The target is a DUF960 domain-containing protein from Clostridiaceae.

Target sequence: MDRKMFSGNRYMTKGIQTFLRPDLQILLWDLIDGLDVEKDYLQVFKLEMKEEDLKLTHQQENPDYSVSYTVKVDHPSIHQEEKIFVIDDGDYATMMFASEY

Starting minibinder: SEASEEALREFREQFEEYKEAKKEVLEAPLSPKEKVQALIREVFRFGPFFQLIQELLEEAEENGAFSEEEVEEMEEAFEEMAEDIRLLVRALRQ

Co-folded model of the target and the binder:
Amino acid sequence: MDRKMFSGNRYMTKGIQTFLRPDLQILLWDLIDGLDVEKDYLQVFKLEMKEEDLKLTHQQENPDYSVSYTVKVDHPSIHQEEKIFVIDDGDYATMMFASEY
Amino acid sequence: SEASEEALREFREQFEEYKEAKKEVLEAPLSPKEKVQALIREVFRFGPFFQLIQELLEEAEENGAFSEEEVEEMEEAFEEMAEDIRLLVRALRQ
């Protein structure tokens, strides 16, 4: 049965609120919303700064999905490398750094 | 206060720069695909400005630093930039 994942209220940890730029927060949520495959409860994002490029990899396990994007940024958005989870808990979903899980 | 007036001035200058940057890309002799990629780069280049707006709106909520009209002005800019991000992200996926 196809349940609509990520349809509840959306929250973020204090870590995300403090350390992840709002434009990147919106980007990550929109990548989830635009998935053309069934959504897993766990969405994984890997953000890597290479020189002036931000490489973003969006992954989930079931169904298997992995897509990478590269965006040029003028200002570092993250230190060097960050892993972010967005987890659907049914009534709500939460964005957090993997280190906060 | 003097700090609040300076912050508002910086906000207005940055928002005008953001709008001009988008206009320059849209008017450039680029293909539609090239325009989408250039717009994505420009919108994310203004990421620090997007964060400034959020900080100013939080300050307004916490201590009433800005008038209702100034808050509305900043909220409209924030929403314009947020919608720009959403539209361009969808184009990026294509």
């Amino acid at each position: 049965m196809d349940r609509k994942m990520f349809s509840g209220n959306r929250y973020m940890t204090k870590g995300i609120q403090t350390f992840l730029r709002p434009d990147l927060q919106i980007l990550l949520w929109d990548l989830i919303d635009g998935l053309d495959v069934e959504k897993d409860y766990l969405q994984v994002f890997k953000l890597e700064m290479k020189e002036e490029d931000l490489k973003l990899t969006h992954q989930q396990e079931n169904p298997d999905y992995s897509v990478s994007y590269t965006v040029k940024v003028d200002h570092p958005s993250i230190h060097q490398e960050e892993k972010i989870f967005v987890i659907d808990d049914g009534d709500y979903a939460t964005m957090m750094f993997a280190s906060e899980y | 206060s003097e700090a609040s007036e300076e912050a508002l001035r910086e906000f207005r200058e940055q928002f005008e720069e953001y709008k001009e940057a988008k206009k320059e890309v849209l008017e450039a002799p680029l293909s539609p695909k090239e325009k989408v990629q250039a717009l994505i780069r420009e919108v994310f280049r203004f990421g620090p400005f997007f964060q400034l707006i959020q900080e100013l709106l939080e300050e307004a909520e916490e201590n009433g630093a800005f008038s209702e009209e100034e808050v509305e002005e900043m909220e409209e800019a924030f929403e314009e930039m947020a919608e720009d991000i959403r539209l361009l992200v969808r184009a990026l996926r294509q």

All structures and binding outcomes here are computed predictions, and none has been measured.

What happens in round 1, when the starting binder receives S1N, F44S and A82I?

Result: The predicted effect is negative, so the starting design remains the baseline. The binder's F44 lies against target D23, L24, L27, V71 and V73, and its backbone hydrogen-bonds to R21. Losing that ring is a plausible cause, but the variant cannot be placed reliably on the target, and three substitutions come together.

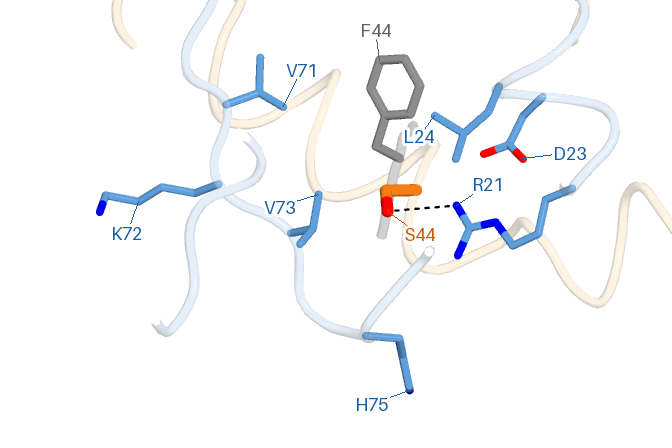
F44S near target R21, D23, L24, V71 and V73, with the old side chain gray, the new one orange and target residues blue. Dashes in these pictures mark polar contacts in a single prediction; the text goes by what most predictions agree on, which may be fewer bonds.

How does F44V fare alone in round 2?

Result: Its predicted effect is negative. The model settles on no dependable binding arrangement. Valine is hydrophobic but short and branched, so it probably cannot span the target's leucine and valine patch as phenylalanine does.

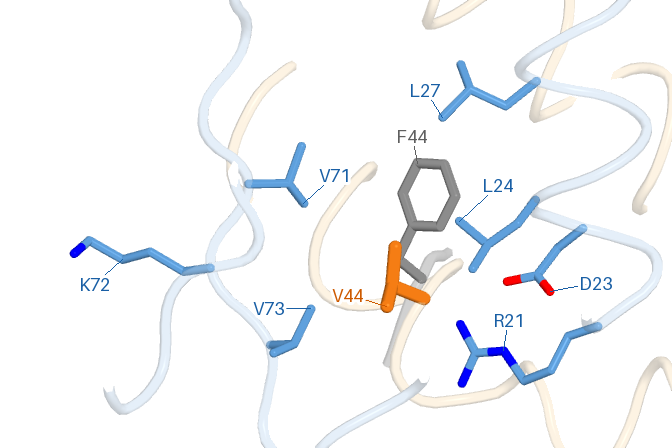
F44V beside target R21, D23, L24, L27, V71 and V73.

What do Q54M, L92A and R93L do in round 3?

Result: Together they have a negative predicted effect. In the baseline, binder Q54 meets target P22, binder L92 meets target Y69, and binder R93 hydrogen-bonds to the target backbone at L31 and G34. Alanine offers less surface and leucine's side chain cannot hydrogen-bond, but the variant's placement is too uncertain to confirm either explanation.

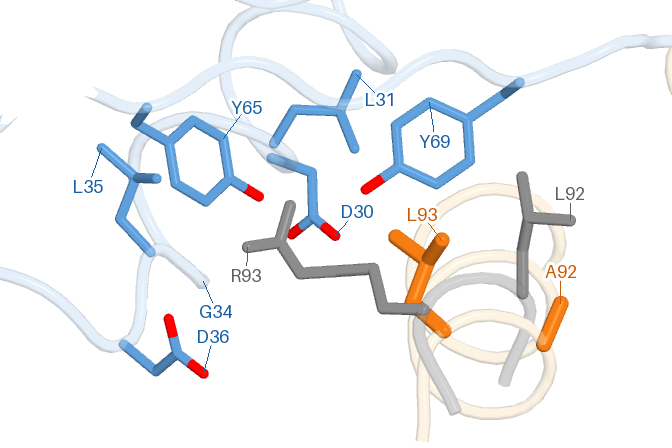
R93L and L92A, laid onto the earlier design's pose, near target D30, L31, G34 and Y69.

Does Q51S, in the binder's second helix, matter in round 4?

Result: The predicted effect is neutral, and the baseline stays. Glutamine rests against target P22 while the shorter serine only grazes it, suggesting that this contact contributes little.

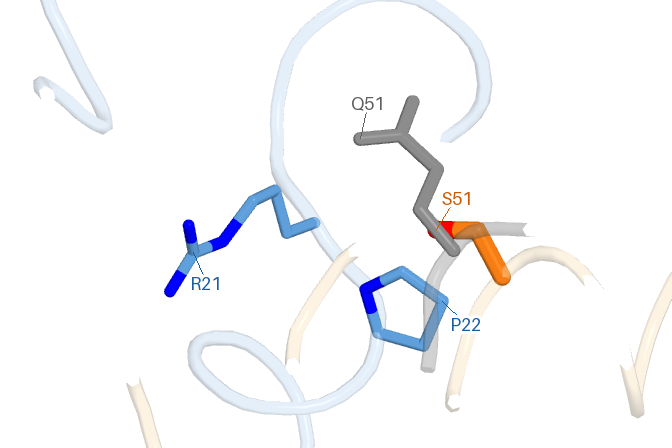
Q51S next to target R21 and P22.

What comes of A82M, in the third helix, in round 5?

Result: The effect is predicted to be negative. The binder's A82 just brushes target I26. Methionine may be too long for that space, though there is no trustworthy model of the new complex to check.

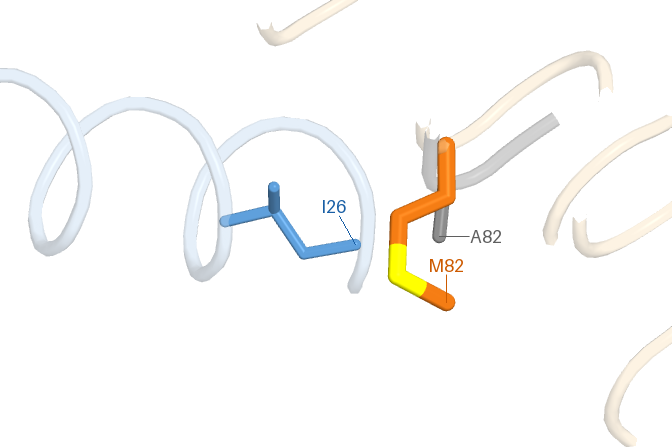
A82M alongside target I26.

How does the binder respond to F50H, E58Q and I85V in round 6?

Result: The predicted effect is strongly positive, and all three substitutions enter the baseline. Binder F50 contacts target P22, D23 and I26, whereas the smaller, more polar histidine keeps only P22. Valine at binder position 85 retains target D23 and I26 and adds L27. Position 58 skims target Q17 either way. Elsewhere, binder F78 gains target P22 and binder L92 gains target V71. Smaller side chains may let the helices seat more snugly, although no single substitution can take the credit.

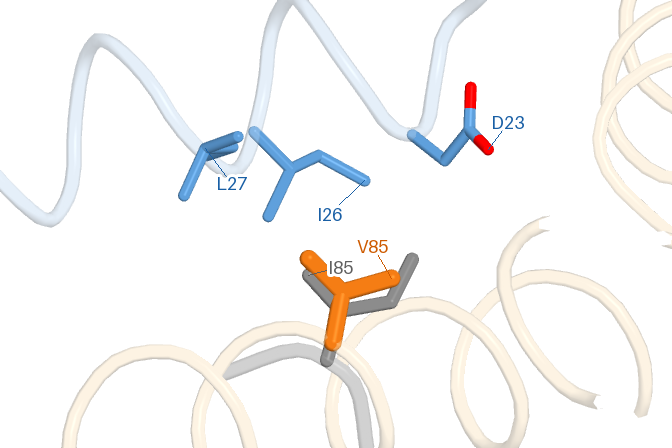
I85V facing target D23, I26 and L27.

What does V85L do to this new baseline in round 7?

Result: It has a strongly negative predicted effect. Leucine keeps target D23 and I26 but loses L27. Binder H50 also parts from target P22, and binder V89 from target D30 and L31. Since the equally large isoleucine also misses L27, the extra bulk may prop the surfaces apart.

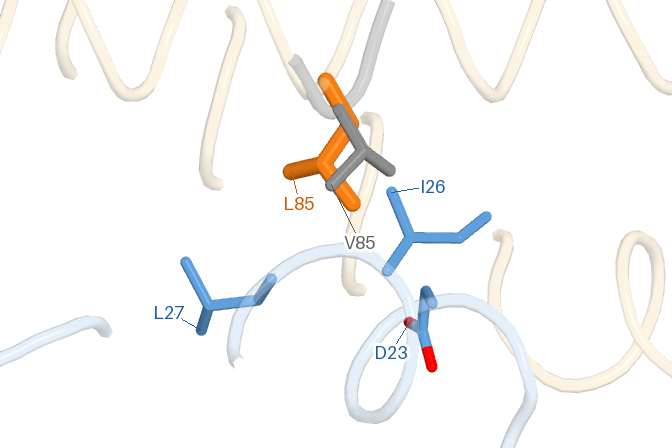
V85L with target D23, I26 and L27.

What about V89A, one helical turn along, in round 8?

Result: The predicted effect is positive, and A89 joins the baseline. Valine contacts target L27, D30 and L31, while alanine keeps only D30. The lost contacts do not explain the gain, but a small side chain that favors helices may fit more comfortably against the target's helix.

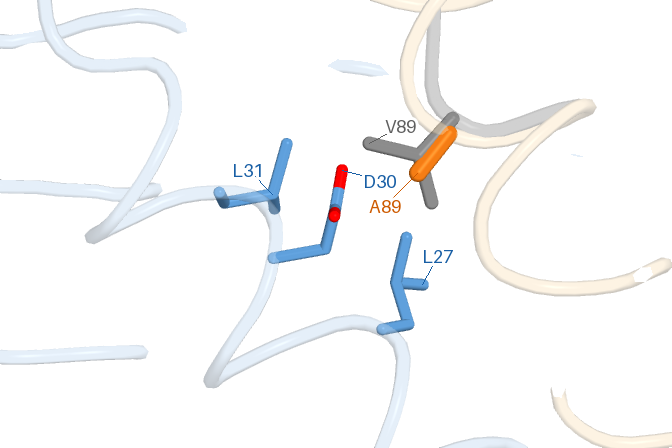
V89A opposite target L27, D30 and L31.

Do A3S, E20R and V36I make a difference in round 9?

Result: The prediction is essentially unchanged, and none is kept. These binder positions, two in the first helix and one in the second, make no lasting contact with the target before or after.

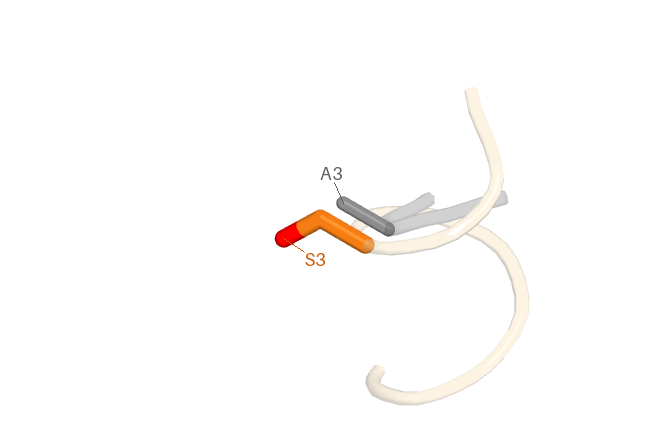
A3S, with no target residue close enough to draw.

What follows from R41E, G47L and L92Y in round 10?

Result: The predicted effect is strongly negative. In the baseline, binder R41 grazes target K72, binder G47 lies close to target R21 and D23, and binder L92 sits against target Y69 and V71. Enlarging positions 47 and 92 could crowd the interface, but the new arrangement is unresolved, and the charge reversal at 41 may also matter.

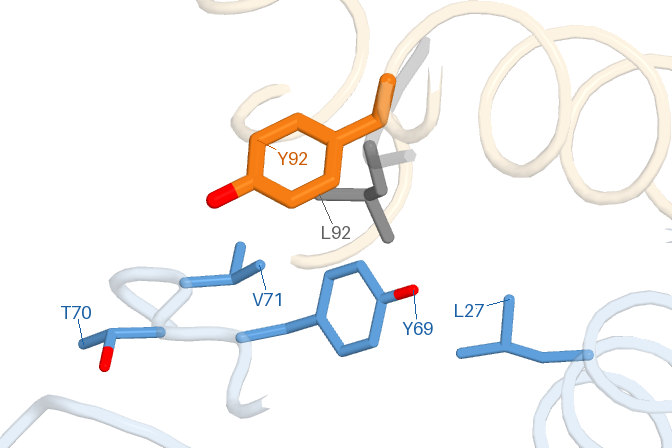
L92Y near target L27, Y69, T70 and V71.

How do R41E, F44S and G47S play out in round 11?

Result: Their combined predicted effect is strongly negative. Binder S44 hydrogen-bonds to target R21 and the D74 backbone and touches V73, but gives up the ring's contacts with D23, L24, L27 and V71. Binder S47 now presses on target R21, and E41 brushes target D74. The binder's Q51 and Q58 gain hydrogen bonds to target Q17, while its Q54 leaves target P22. The added polar contacts apparently cannot replace the lost hydrophobic packing.

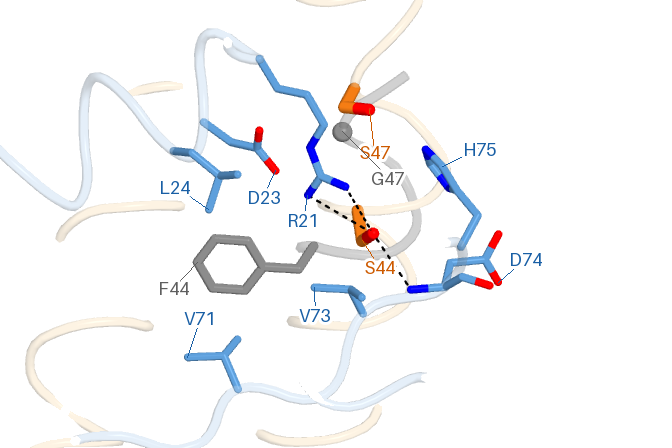
F44S and G47S among target R21, D23, L24, V71, V73 and D74.

Where do P48Q, Q51L and R93H lead in round 12?

Result: The predicted effect is negative. The baseline's R93 forms a salt bridge with target D30, hydrogen-bonds to that residue's backbone, and lies along L31, G34 and Y69. Histidine keeps L31 and G34 and bonds to the L31 backbone, but loses D30 and Y69. Binder position 48 trades contact with target H75 for a backbone hydrogen bond to D74, while position 51 stays on target P22. The missing salt bridge is one possible cause.

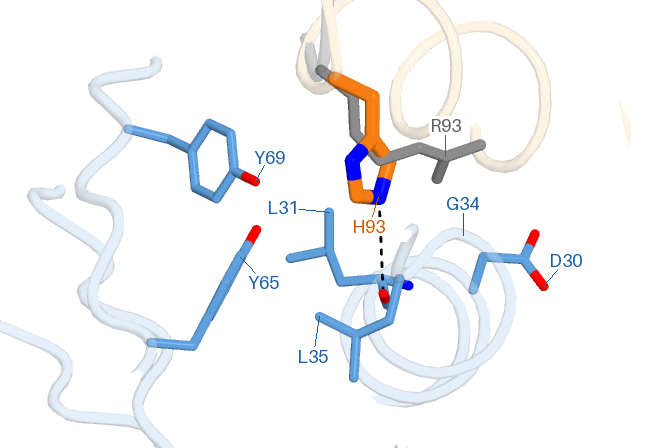
R93H beside target D30, L31, G34 and Y69.

What is the outcome of Q58N, R86G and L92I in round 13?

Result: A negative effect is predicted. Binder R86 rests on target I26 and D30, which glycine scarcely reaches. Binder I92 keeps target Y69 and V71, and N58 still skims target Q17. Elsewhere, binder Q51 gains target T18 and R21, but binder Q54 and V85 lose target P22 and L27, respectively. Glycine may cost both packing and helix stability, though its effect is not isolated.

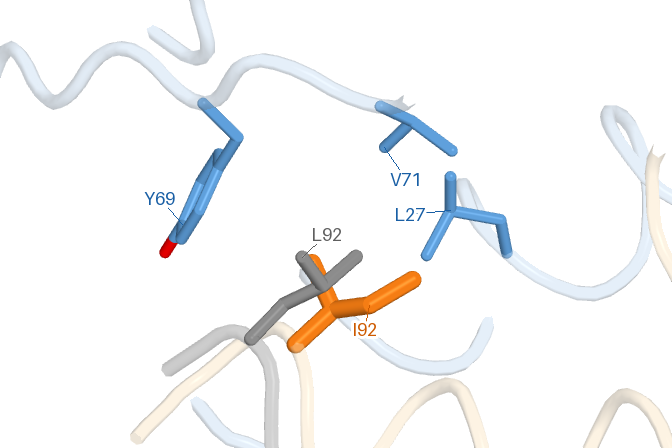
L92I next to target L27, Y69 and V71.

How does G47M alone affect the design in round 14?

Result: Its predicted effect is strongly negative, and no credible bound arrangement emerges. Even without a side chain, binder G47 lightly touches target R21 and D23, so methionine probably has no room.

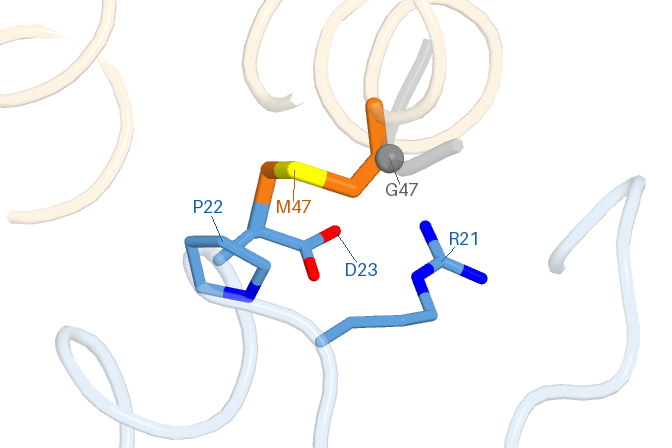
G47M near target R21, P22 and D23.

Does E2L shift anything in round 15?

Result: The predicted effect is neutral, so E2 stays. Neither side chain holds a contact with the target from this spot at the start of the binder's first helix.

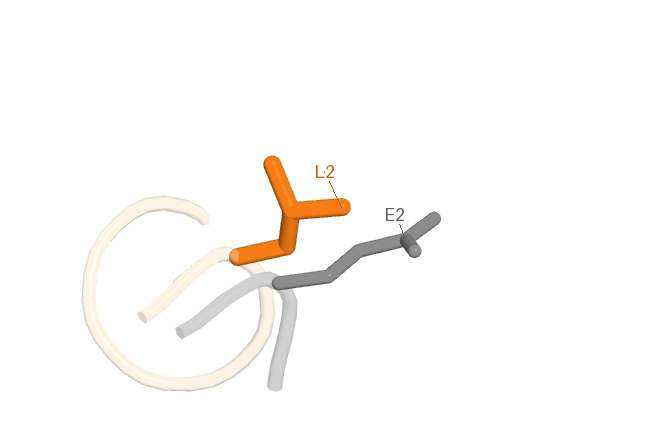
E2L, with no target residue near enough to show.

What do R41A, G47S and F78M bring in round 16?

Result: The predicted effect is strongly negative. These substitutions shorten a side chain near target K72, add one beside target R21 and D23, and remove an aromatic ring from target P22. Crowding at binder position 47 would fit the earlier rounds, but the complex is too uncertain to establish a cause.

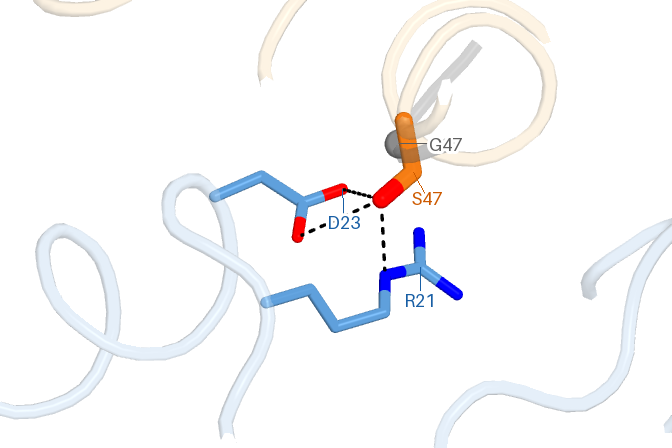
G47S beside target R21 and D23.

How does R41K compare with the baseline in round 17?

Result: The prediction hardly moves, and R41 is retained. Lysine preserves the positive charge and the glancing contact with target K72, adding only a faint one with D74.

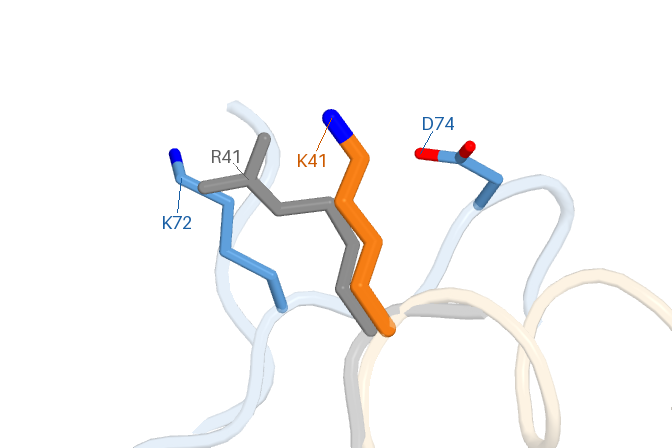
R41K with target K72 and D74.

The best design is the baseline set in round 8, carrying F50H, E58Q, I85V and V89A. Relative to the start, their predicted effect is strongly positive, and the interface is modelled with confidence.

Final sequence: SEASEEALREFREQFEEYKEAKKEVLEAPLSPKEKVQALIREVFRFGPFHQLIQELLQEAEENGAFSEEEVEEMEEAFEEMAEDVRLLARALRQ

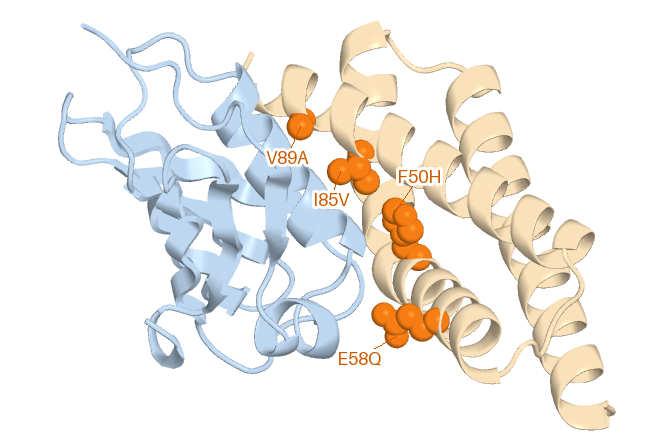
The final complex, with the target pale blue, the binder pale orange and the side chains that differ from the start as orange spheres.

Against this target, the predictions favor a large hydrophobic anchor at binder position 44, where phenylalanine covers target L24, L27 and V71, with glycine nearby at 47. Along the binder's third helix, they favor compact side chains: valine at 85 against target D23, I26 and L27, and alanine at 89 against target D30.

Other preferences rest on grouped substitutions and are less certain. These include leucine at binder position 92 against target Y69 and V71, arginines at 86 and 93 around the target's acidic D30, and histidine at 50 with phenylalanine at 78 around target P22.

The predictions disfavor shrinking binder position 44 or enlarging 47, 82 or 85, and the tested substitutions away from the interface make little difference. Overall, they favor a close fit around the phenylalanine anchor over added bulk or extra hydrogen bonds.